Designing a minibinder against the UPF0102 protein FE785_08410

A histidine sits in a loop beside the helix and strands that form much of this binding site. The target is UPF0102 protein FE785_08410 from Piscirickettsiaceae, possibly a single domain of it, and the binder is a helical protein of 63 residues. None of these binders has been made or tested, and every structure and outcome is computed.

Target sequence: MSWFSIHNKRDIGQQKEAQAKQWLSQQGLKIIAENYHCKGGEIDLIAIESNGSFEDTLVFIEVKYRKQNDFGHPSEFVNANKQRHLIHCAQCYLQQHPQYGHYAMRFDVIGYLADAEQPEWIQNAFGI

Starting binder: SELEEFVKFMREKLKGNAGDPEIVKEAIRLYDEFAEKHKDDPEIARELHRRNGLTLYLLAQIN

Computed backbone of the complex, before any changes:
């Protein structure tokens, strides 16, 4: 793999995460953390969704990109290992930020497929 | 609605208290009670899990 190819892959990934942040903000989510690292994993984006009167939701977001749709939908790409790592990191985040202990929570996937202009937003992509 | 009143009640119970194991244990008991009462309503079950259940299960694992 050439030096140029390696840099292009990182640029695309960083571009898609930045694009997802901007797109989700346009959908009304408040991005509160990016690239949150915990022991054993990482969460691409963490956001708050406010649904009006009394309820806020803490949203943990995985951003995926695929050149080609060979083997199914983006929601099928969050395998059991990745789900466990995301759940663990969410627990770490909640432990460090107890002010969110009364929030609703969910795990979402933002999927970018090849040349599609809009991402696929799968809310509640998996649970416990 | 009954669901909205329950979710509001649970939010107030946990607000500022999510670090207290006894409060979390009580919240889980109340959650299970409500879920059993509405077990035959799949929309309530789905919304209850999303709005309250996931957070409670994560809180229960914090030691």
């Amino acid at each position: 793999m050439s030096w140029f190819s390696i840099h292009n892959k990182r640029d695309i990934g960083q571009q898609k995460e930045a694009q997802a942040k901007q797109w989700l903000s346009q959908q009304g989510l408040k991005i509160i953390a990016e690239n949150y690292h915990c022991k054993g994993g990482e969460i691409d984006l963490i956001a708050i969704e406010s649904n009006g009167s009394f309820e806020d939701t803490l949203v943990f977001i995985e951003v995926k990109y695929r050149k080609q749709n060979d083997f199914g939908h983006p929601s099928e790409f969050v395998n059991a290992n990745k789900q466990r790592h995301l759940i663990h990191c969410a627990q770490c985040y909640l432990q460090q930020h107890p002010q969110y202990g009364h929030y609703a929570m969910r795990f979402d996937v933002i999927g970018y497929l090849a040349d599609a202009e809009q991402p696929e937003w799968i809310q509640n992509a998996f649970g416990i | 609605s009954e669901l909205e009143e329950f979710v509001k009640f649970m939010r107030e119970k946990l607000k500022g208290n999510a670090g207290d194991p006894e409060i979390v244990k009580e919240a889980i008991r109340l959650y299970d009670e409500f879920a059993e009462k509405h077990k035959d309503d799949p929309e309530i079950a789905r919304e209850l899990h999303r709005r309250n259940g996931l957070t409670l299960y994560l809180l229960a694992q914090i030691n």

That histidine is target H102. In the starting model, the binder's first helix and the following loop lie against target F54, G101 and H102. Its third helix crosses target Q91, L94 and Q95 in a helix and M105 and F107 in a strand. Each variant is built on and compared with the incumbent, the best design up to that point.

Q: What does G19->T do in the loop after the binder's first helix?

A: Predicted affinity is lower. G19 has no steady contact with the target, and the variant cannot be placed reliably, so contacts offer no explanation. Threonine allows fewer backbone shapes than glycine, which may matter in this setting. The starting design remains the incumbent.

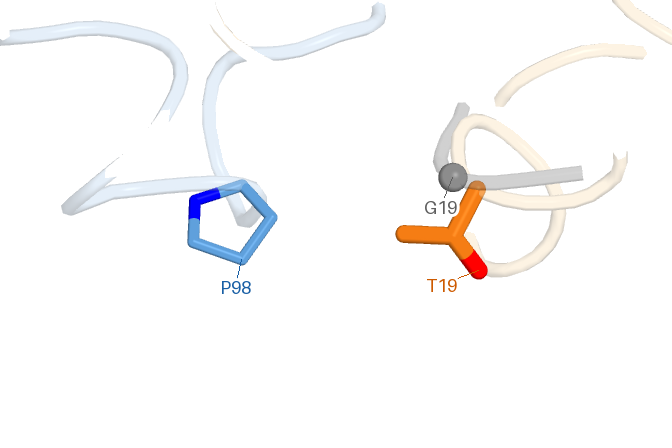
G19->T overlaid on the incumbent's pose near target P98, with the old side chain gray, the new one orange and target residues blue. These views use one predicted model apiece and draw its polar contacts as dashes; the text counts only contacts that most of the models share.

Q: How does N52->F, in the binder's third helix, fare?

A: Predicted affinity is much higher, and this variant becomes the incumbent. Neither asparagine nor phenylalanine here makes steady contact with the target. Elsewhere, binder R50 gains a salt bridge with target E55, and binder L54 now packs against target R106. The effect seems indirect: a large hydrophobic ring may improve the binder's own packing and thus the position of this helix.

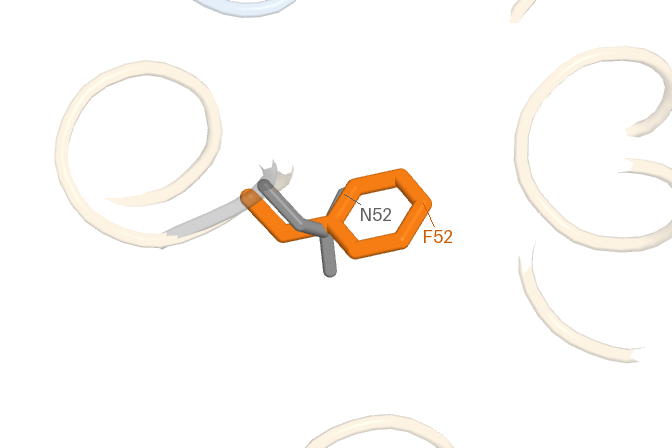
N52->F, with no target residue near enough to be drawn.

Q: What follows from L14->Q in the binder's first helix?

A: Computed binding goes down sharply. L14 rests against target H102, whereas the glutamine variant has no dependable pose. Leucine offers a nonpolar surface to the histidine ring, and a polar amide is probably a poor substitute. The mutation is dropped.

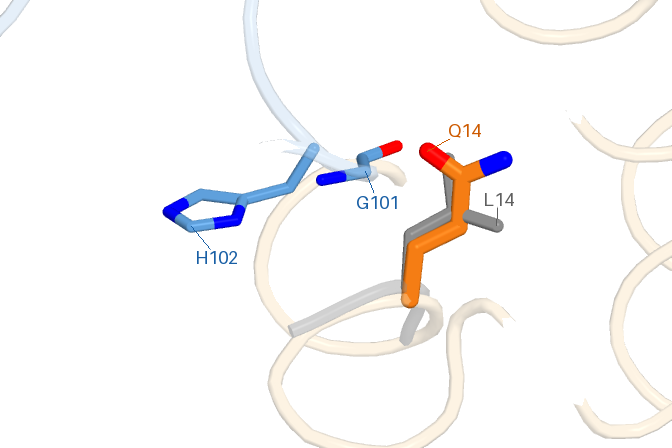
L14->Q overlaid on the incumbent's pose, beside target G101 and H102.

Q: What happens with A18->E in the binder's loop together with I62->G near its C terminus?

A: The pair comes out far behind in the prediction and is set aside. E18 keeps the alanine's contact with target G101 and adds a hydrogen bond to H102. However, I62 packs against target L94 and Q95, while glycine only grazes Q95, and binder L59 also loses L94. The lost hydrophobic packing plausibly outweighs the new bond, though the two effects cannot be separated.

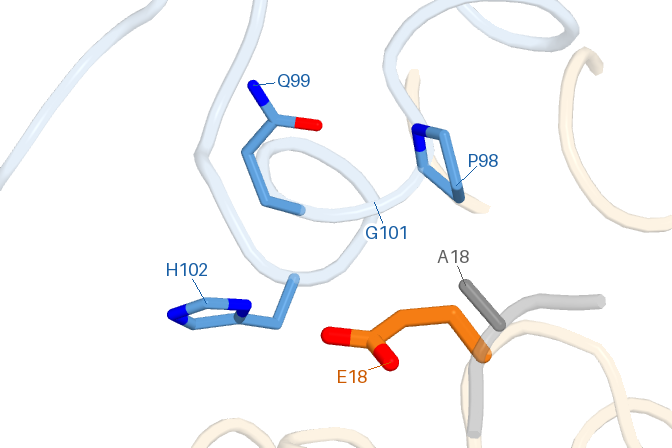
A18->E with target P98, Q99, G101 and H102.

Q: How does the binder respond to L14->S?

A: Predicted affinity decreases greatly, so L14 stays. The leucine's contact with target H102 gives way to a complex too uncertain to read. Serine is small and glutamine is long, but both are polar, which suggests that the position needs nonpolar bulk.

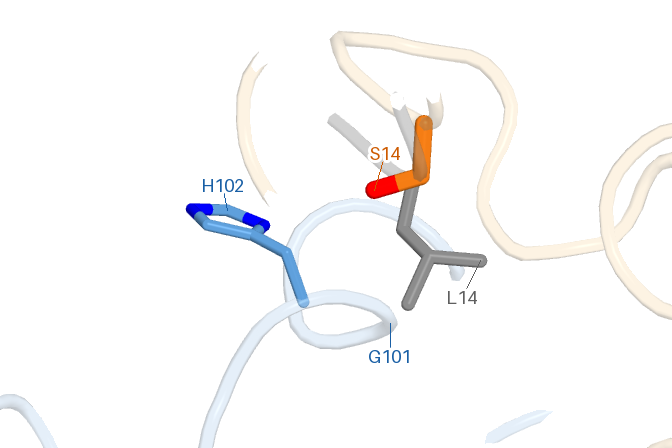
L14->S overlaid on the incumbent's pose, with target G101 and H102.

Q: What is the effect of Q61->L, late in the binder's third helix?

A: It is predicted to be strongly deleterious, and Q61 is retained. Both side chains pack against target Q91, and the variant even adds a backbone hydrogen bond to it. These contacts do not explain the loss. A polar side chain may simply suit a spot beside a target glutamine better.

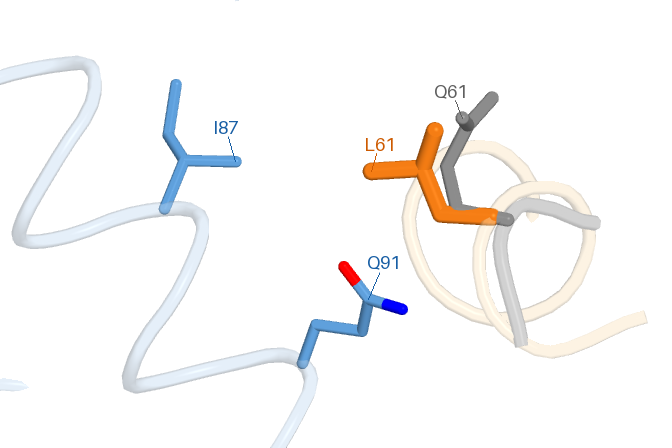
Q61->L near target I87 and Q91.

Q: What comes of pairing R11->Y in the binder's first helix with L59->H in its third?

A: Predicted affinity is far lower, and neither mutation is kept. In the incumbent, R11 hydrogen-bonds to the backbone of target F54 and lies against H102, while L59 touches target L94 and G101. The variant has no trustworthy pose. Each mutation replaces a flexible side chain with a rigid ring, and either could be responsible.

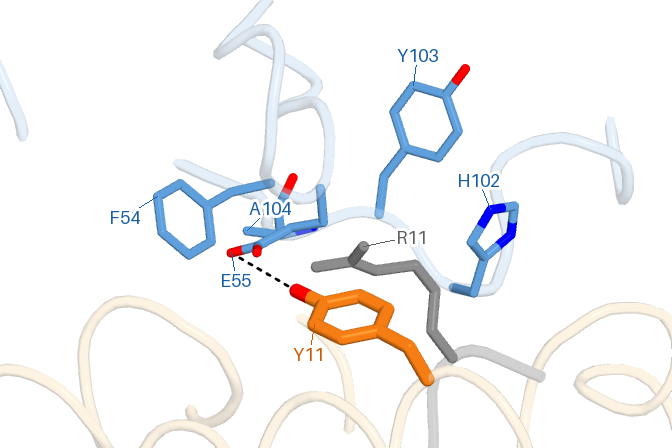
R11->Y with target F54, E55, H102, Y103 and A104.

Q: Where does L58->H, in the binder's third helix, leave the design?

A: Far behind in the prediction, so the incumbent stands. L58 packs against Q91 and L94 on the target's helix, and with histidine the binder cannot be positioned with confidence. A flat, polar ring probably fits badly on this largely hydrophobic patch.

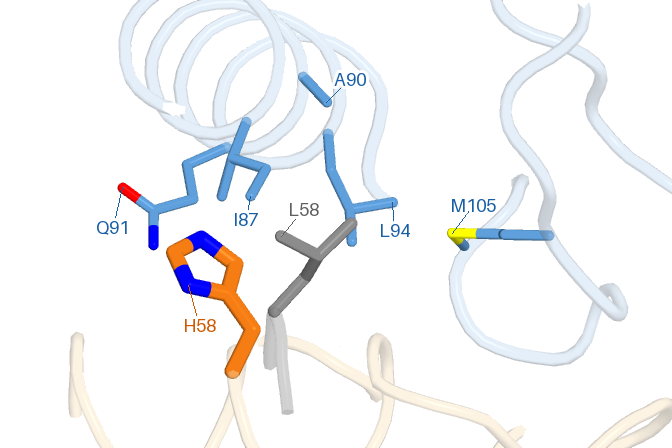
L58->H overlaid on the incumbent's pose, among target I87, A90, Q91, L94 and M105.

Q: What do L14->F and L58->I do together in the binder?

A: Computed binding goes down steeply, and both leucines stay. L14 normally meets target H102 and L58 meets target Q91 and L94, but no reliable complex emerges for the variant. Both replacements are hydrophobic, so shape seems to matter too, at one position or both.

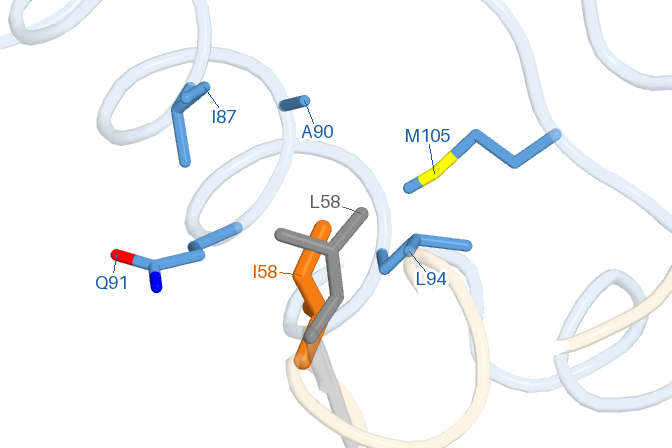
L58->I with target I87, A90, Q91, L94 and M105.

Q: What about L59->N in the binder's third helix?

A: This mutation is predicted to be about neutral and is not carried forward. Leucine's packing against target L94 and G101 is exchanged for a hydrogen bond to the G101 backbone. Binder R11 shifts from its bond with the target's F54 backbone to a salt bridge with E55, a bond to the H102 backbone and contact with A104. Binder R50 loses its bridge to E55. The gains and losses appear to cancel.

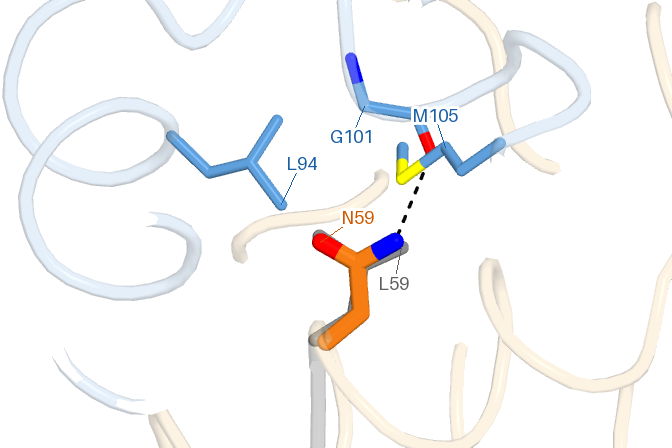
L59->N beside target L94, G101 and M105.

Q: How does the binder fare with E12->S in its first helix and G19->T in the following loop?

A: Predicted affinity increases, and the new incumbent carries both mutations along with F52. Position 12 has no steady target contact before or after. T19 packs against target P98, which glycine does not reach, and its methyl group suits the nonpolar proline ring. Yet G19->T alone is predicted to be deleterious in the starting design. Its effect may depend on S12 or F52, or the gain may come from S12 itself.

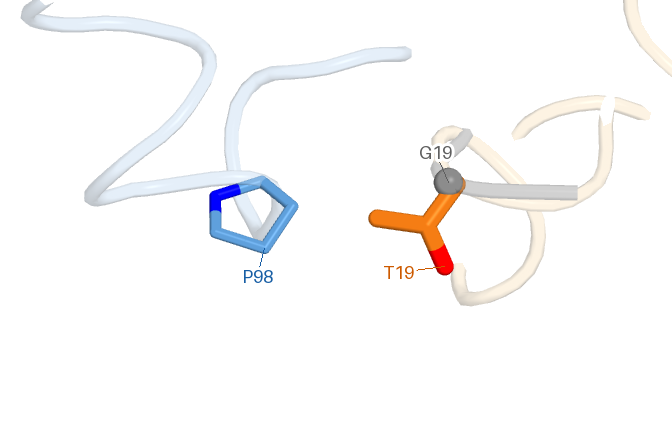
G19->T next to target P98.

Q: What does the charge reversal R50->E do in the binder's third helix?

A: Predicted affinity decreases sharply, and R50 is kept. The arginine's salt bridge with target E55 disappears, and glutamate merely brushes target A104, M105 and N124. Binder L58 also loses target A90, and binder I62 loses target Q91. Repulsion from E55 may displace the helix, disturbing packing several turns away.

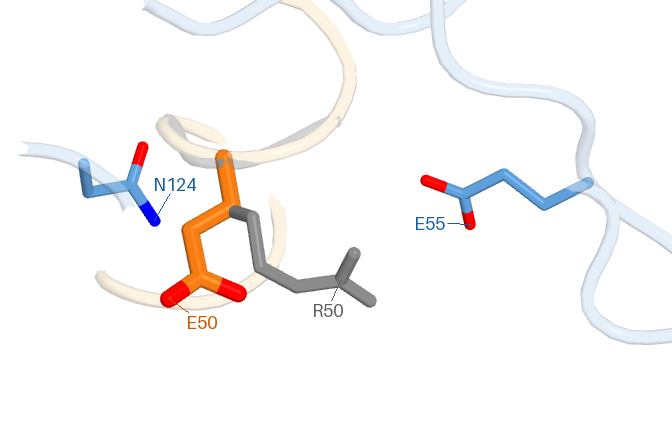
R50->E with target E55 and N124.

Q: What results from combining binder mutations L14->V and I62->W?

A: The variant comes out far behind in the prediction and is discarded. L14 contacts target H102, and I62 lies across target Q91, L94 and Q95, but the variant's placement is uncertain. Valine may be too short, tryptophan too bulky, or both.

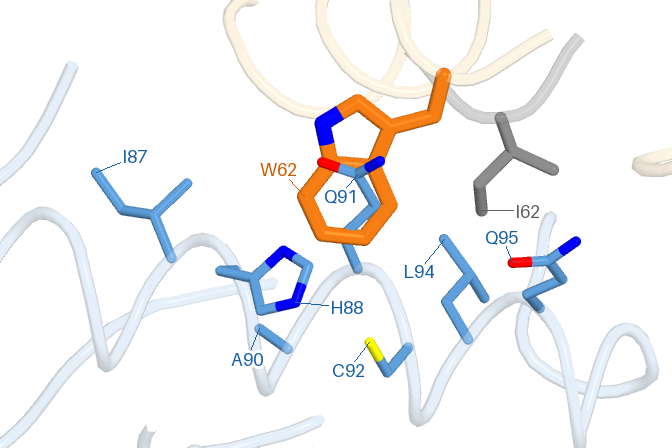
I62->W overlaid on the incumbent's pose, with target I87, H88, A90, Q91, C92, L94 and Q95.

Q: What does binder L58->I do on its own?

A: Computed binding goes down, so leucine remains. L58 reaches target A90, Q91 and L94, while isoleucine keeps A90 and Q91 but misses L94. Binder I62 loses target Q91 as well. The two side chains are isomers, but isoleucine branches closer to the backbone, which probably changes its fit against the target's helix.

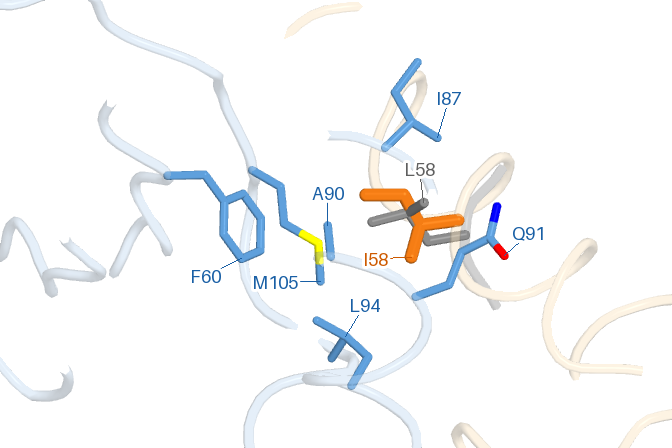
L58->I among target F60, I87, A90, Q91, L94 and M105.

Q: How do E4->D, early in the binder's first helix, and L59->Q perform together?

A: They are predicted to be strongly deleterious and are not adopted. E4 has no steady target contact, and D4 only skims target F54. Q59 touches target G101 and hydrogen-bonds to its backbone but gives up L94. Binder L58 gains target M105, while binder R50 loses its salt bridge with target E55. Asparagine at 59 makes a similar trade with little predicted cost, so glutamine's extra length or aspartate's weaker helix preference may be the difference.

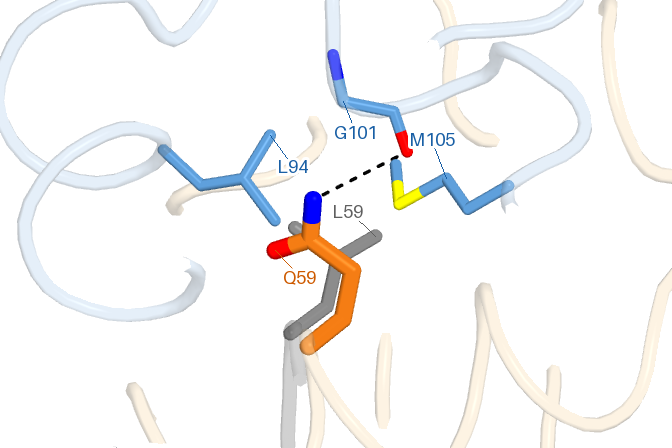
L59->Q near target L94, G101 and M105.

Q: What happens with K8->E in the binder's first helix and R51->P in its third?

A: Predicted affinity is much lower, leaving the incumbent unchanged. K8 packs against target F54, and R51 only lightly touches target E55, Y103 and A104. The variant yields no dependable pose. Proline lacks the backbone NH that a helix uses for hydrogen bonding, and E8 brings negative charge toward an acidic target loop, so either could contribute.

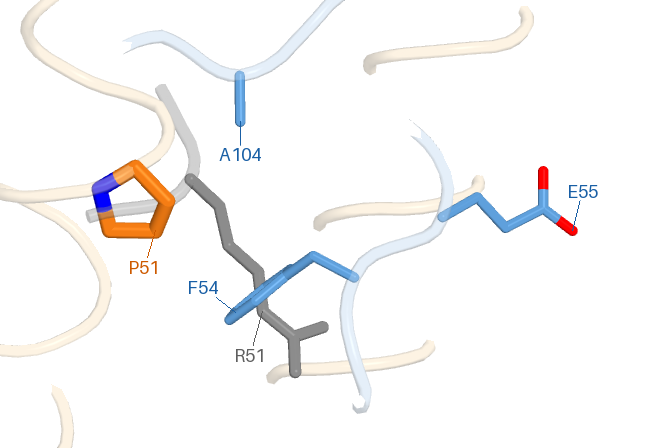
R51->P with target F54, E55 and A104.

Q: What is the outcome of L14->I with L59->P in the binder?

A: Computed binding goes down a long way, and the pair is dropped. The incumbent's L14 meets target H102 and its L59 meets target L94 and G101, whereas the variant cannot be placed reliably. Proline may distort the third helix, so this says little about isoleucine at 14.

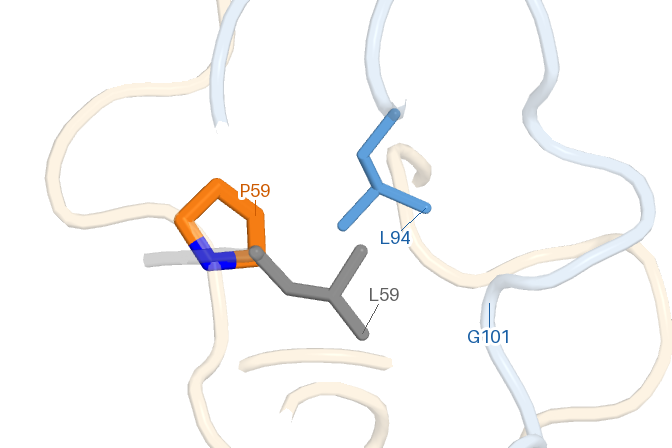
L59->P overlaid on the incumbent's pose, beside target L94 and G101.

Q: And binder L14->I paired with L58->A?

A: Predicted affinity decreases greatly, and neither mutation is retained. No convincing pose replaces the contacts of L14 with target H102 and of L58 with target A90, Q91 and L94. Alanine is probably too small to cover that patch, although isoleucine at 14 may share the blame.

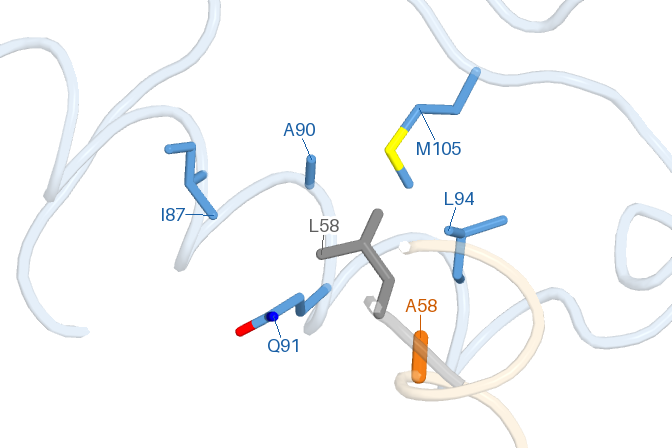
L58->A with target I87, A90, Q91, L94 and M105.

Q: What does R11->Q do in the binder's first helix?

A: Predicted affinity is about the same, and the incumbent keeps R11. Glutamine preserves the hydrogen bond to the backbone of target F54 while giving up arginine's packing against E55. A flexible hydrogen-bond donor appears to be enough here, even without a positive charge.

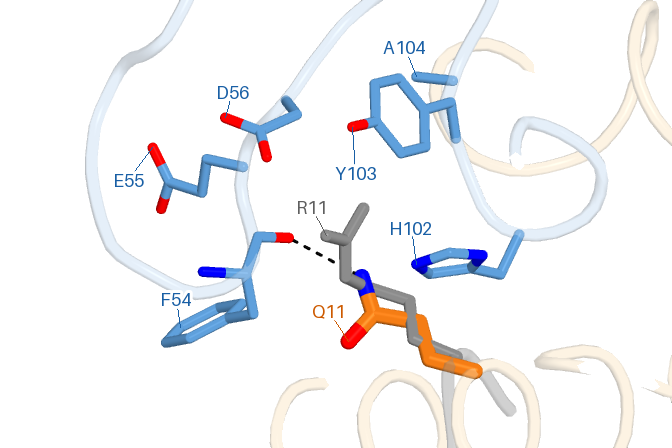
R11->Q with target F54, E55, D56, H102, Y103 and A104.

The best design overall carries E12->S, G19->T and N52->F. Its modelled interface is confident, and it comes out far ahead of the starting binder in the prediction.

Final binder: SELEEFVKFMRSKLKGNATDPEIVKEAIRLYDEFAEKHKDDPEIARELHRRFGLTLYLLAQIN

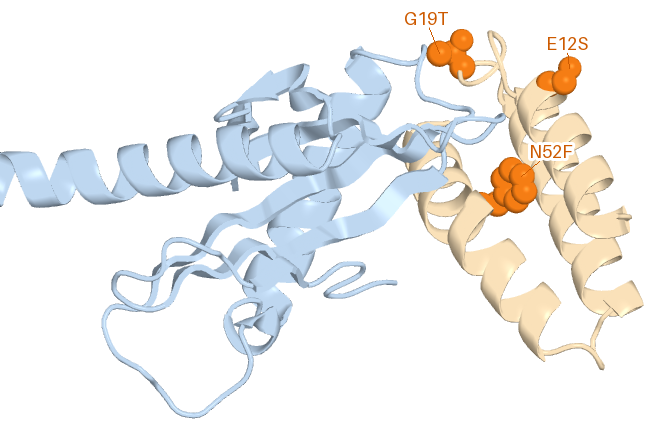
The final complex, with the target pale blue, the binder pale orange and the side chains that differ from the start as orange spheres.

The predictions favor a binder whose third helix lays well-fitted aliphatic side chains on the target's helix. Binder L58 covers target A90, Q91 and L94, and even isoleucine does less well. I62 extends the packing to Q95, though it is mutated only in pairs. Binder L54 and T55 meet target M105, with T55 also bonding to the Y103 backbone, but neither is varied.

Around the target's loops, the predictions favor leucine at binder position 14 against H102, a positive R50 toward E55, and a hydrogen-bond donor, arginine or glutamine, at 11 for the F54 backbone. Position 59 accepts leucine or asparagine beside target G101. Phenylalanine at 52 helps without steady target contact, and T19 against target P98 is favored only in the company of S12 and F52.

The predictions argue against polar side chains at binder positions 14 and 58, negative charge at 50 and leucine in place of Q61. Proline in the third helix and glycine or tryptophan at 62 are also suspect, although that evidence comes only from paired mutations.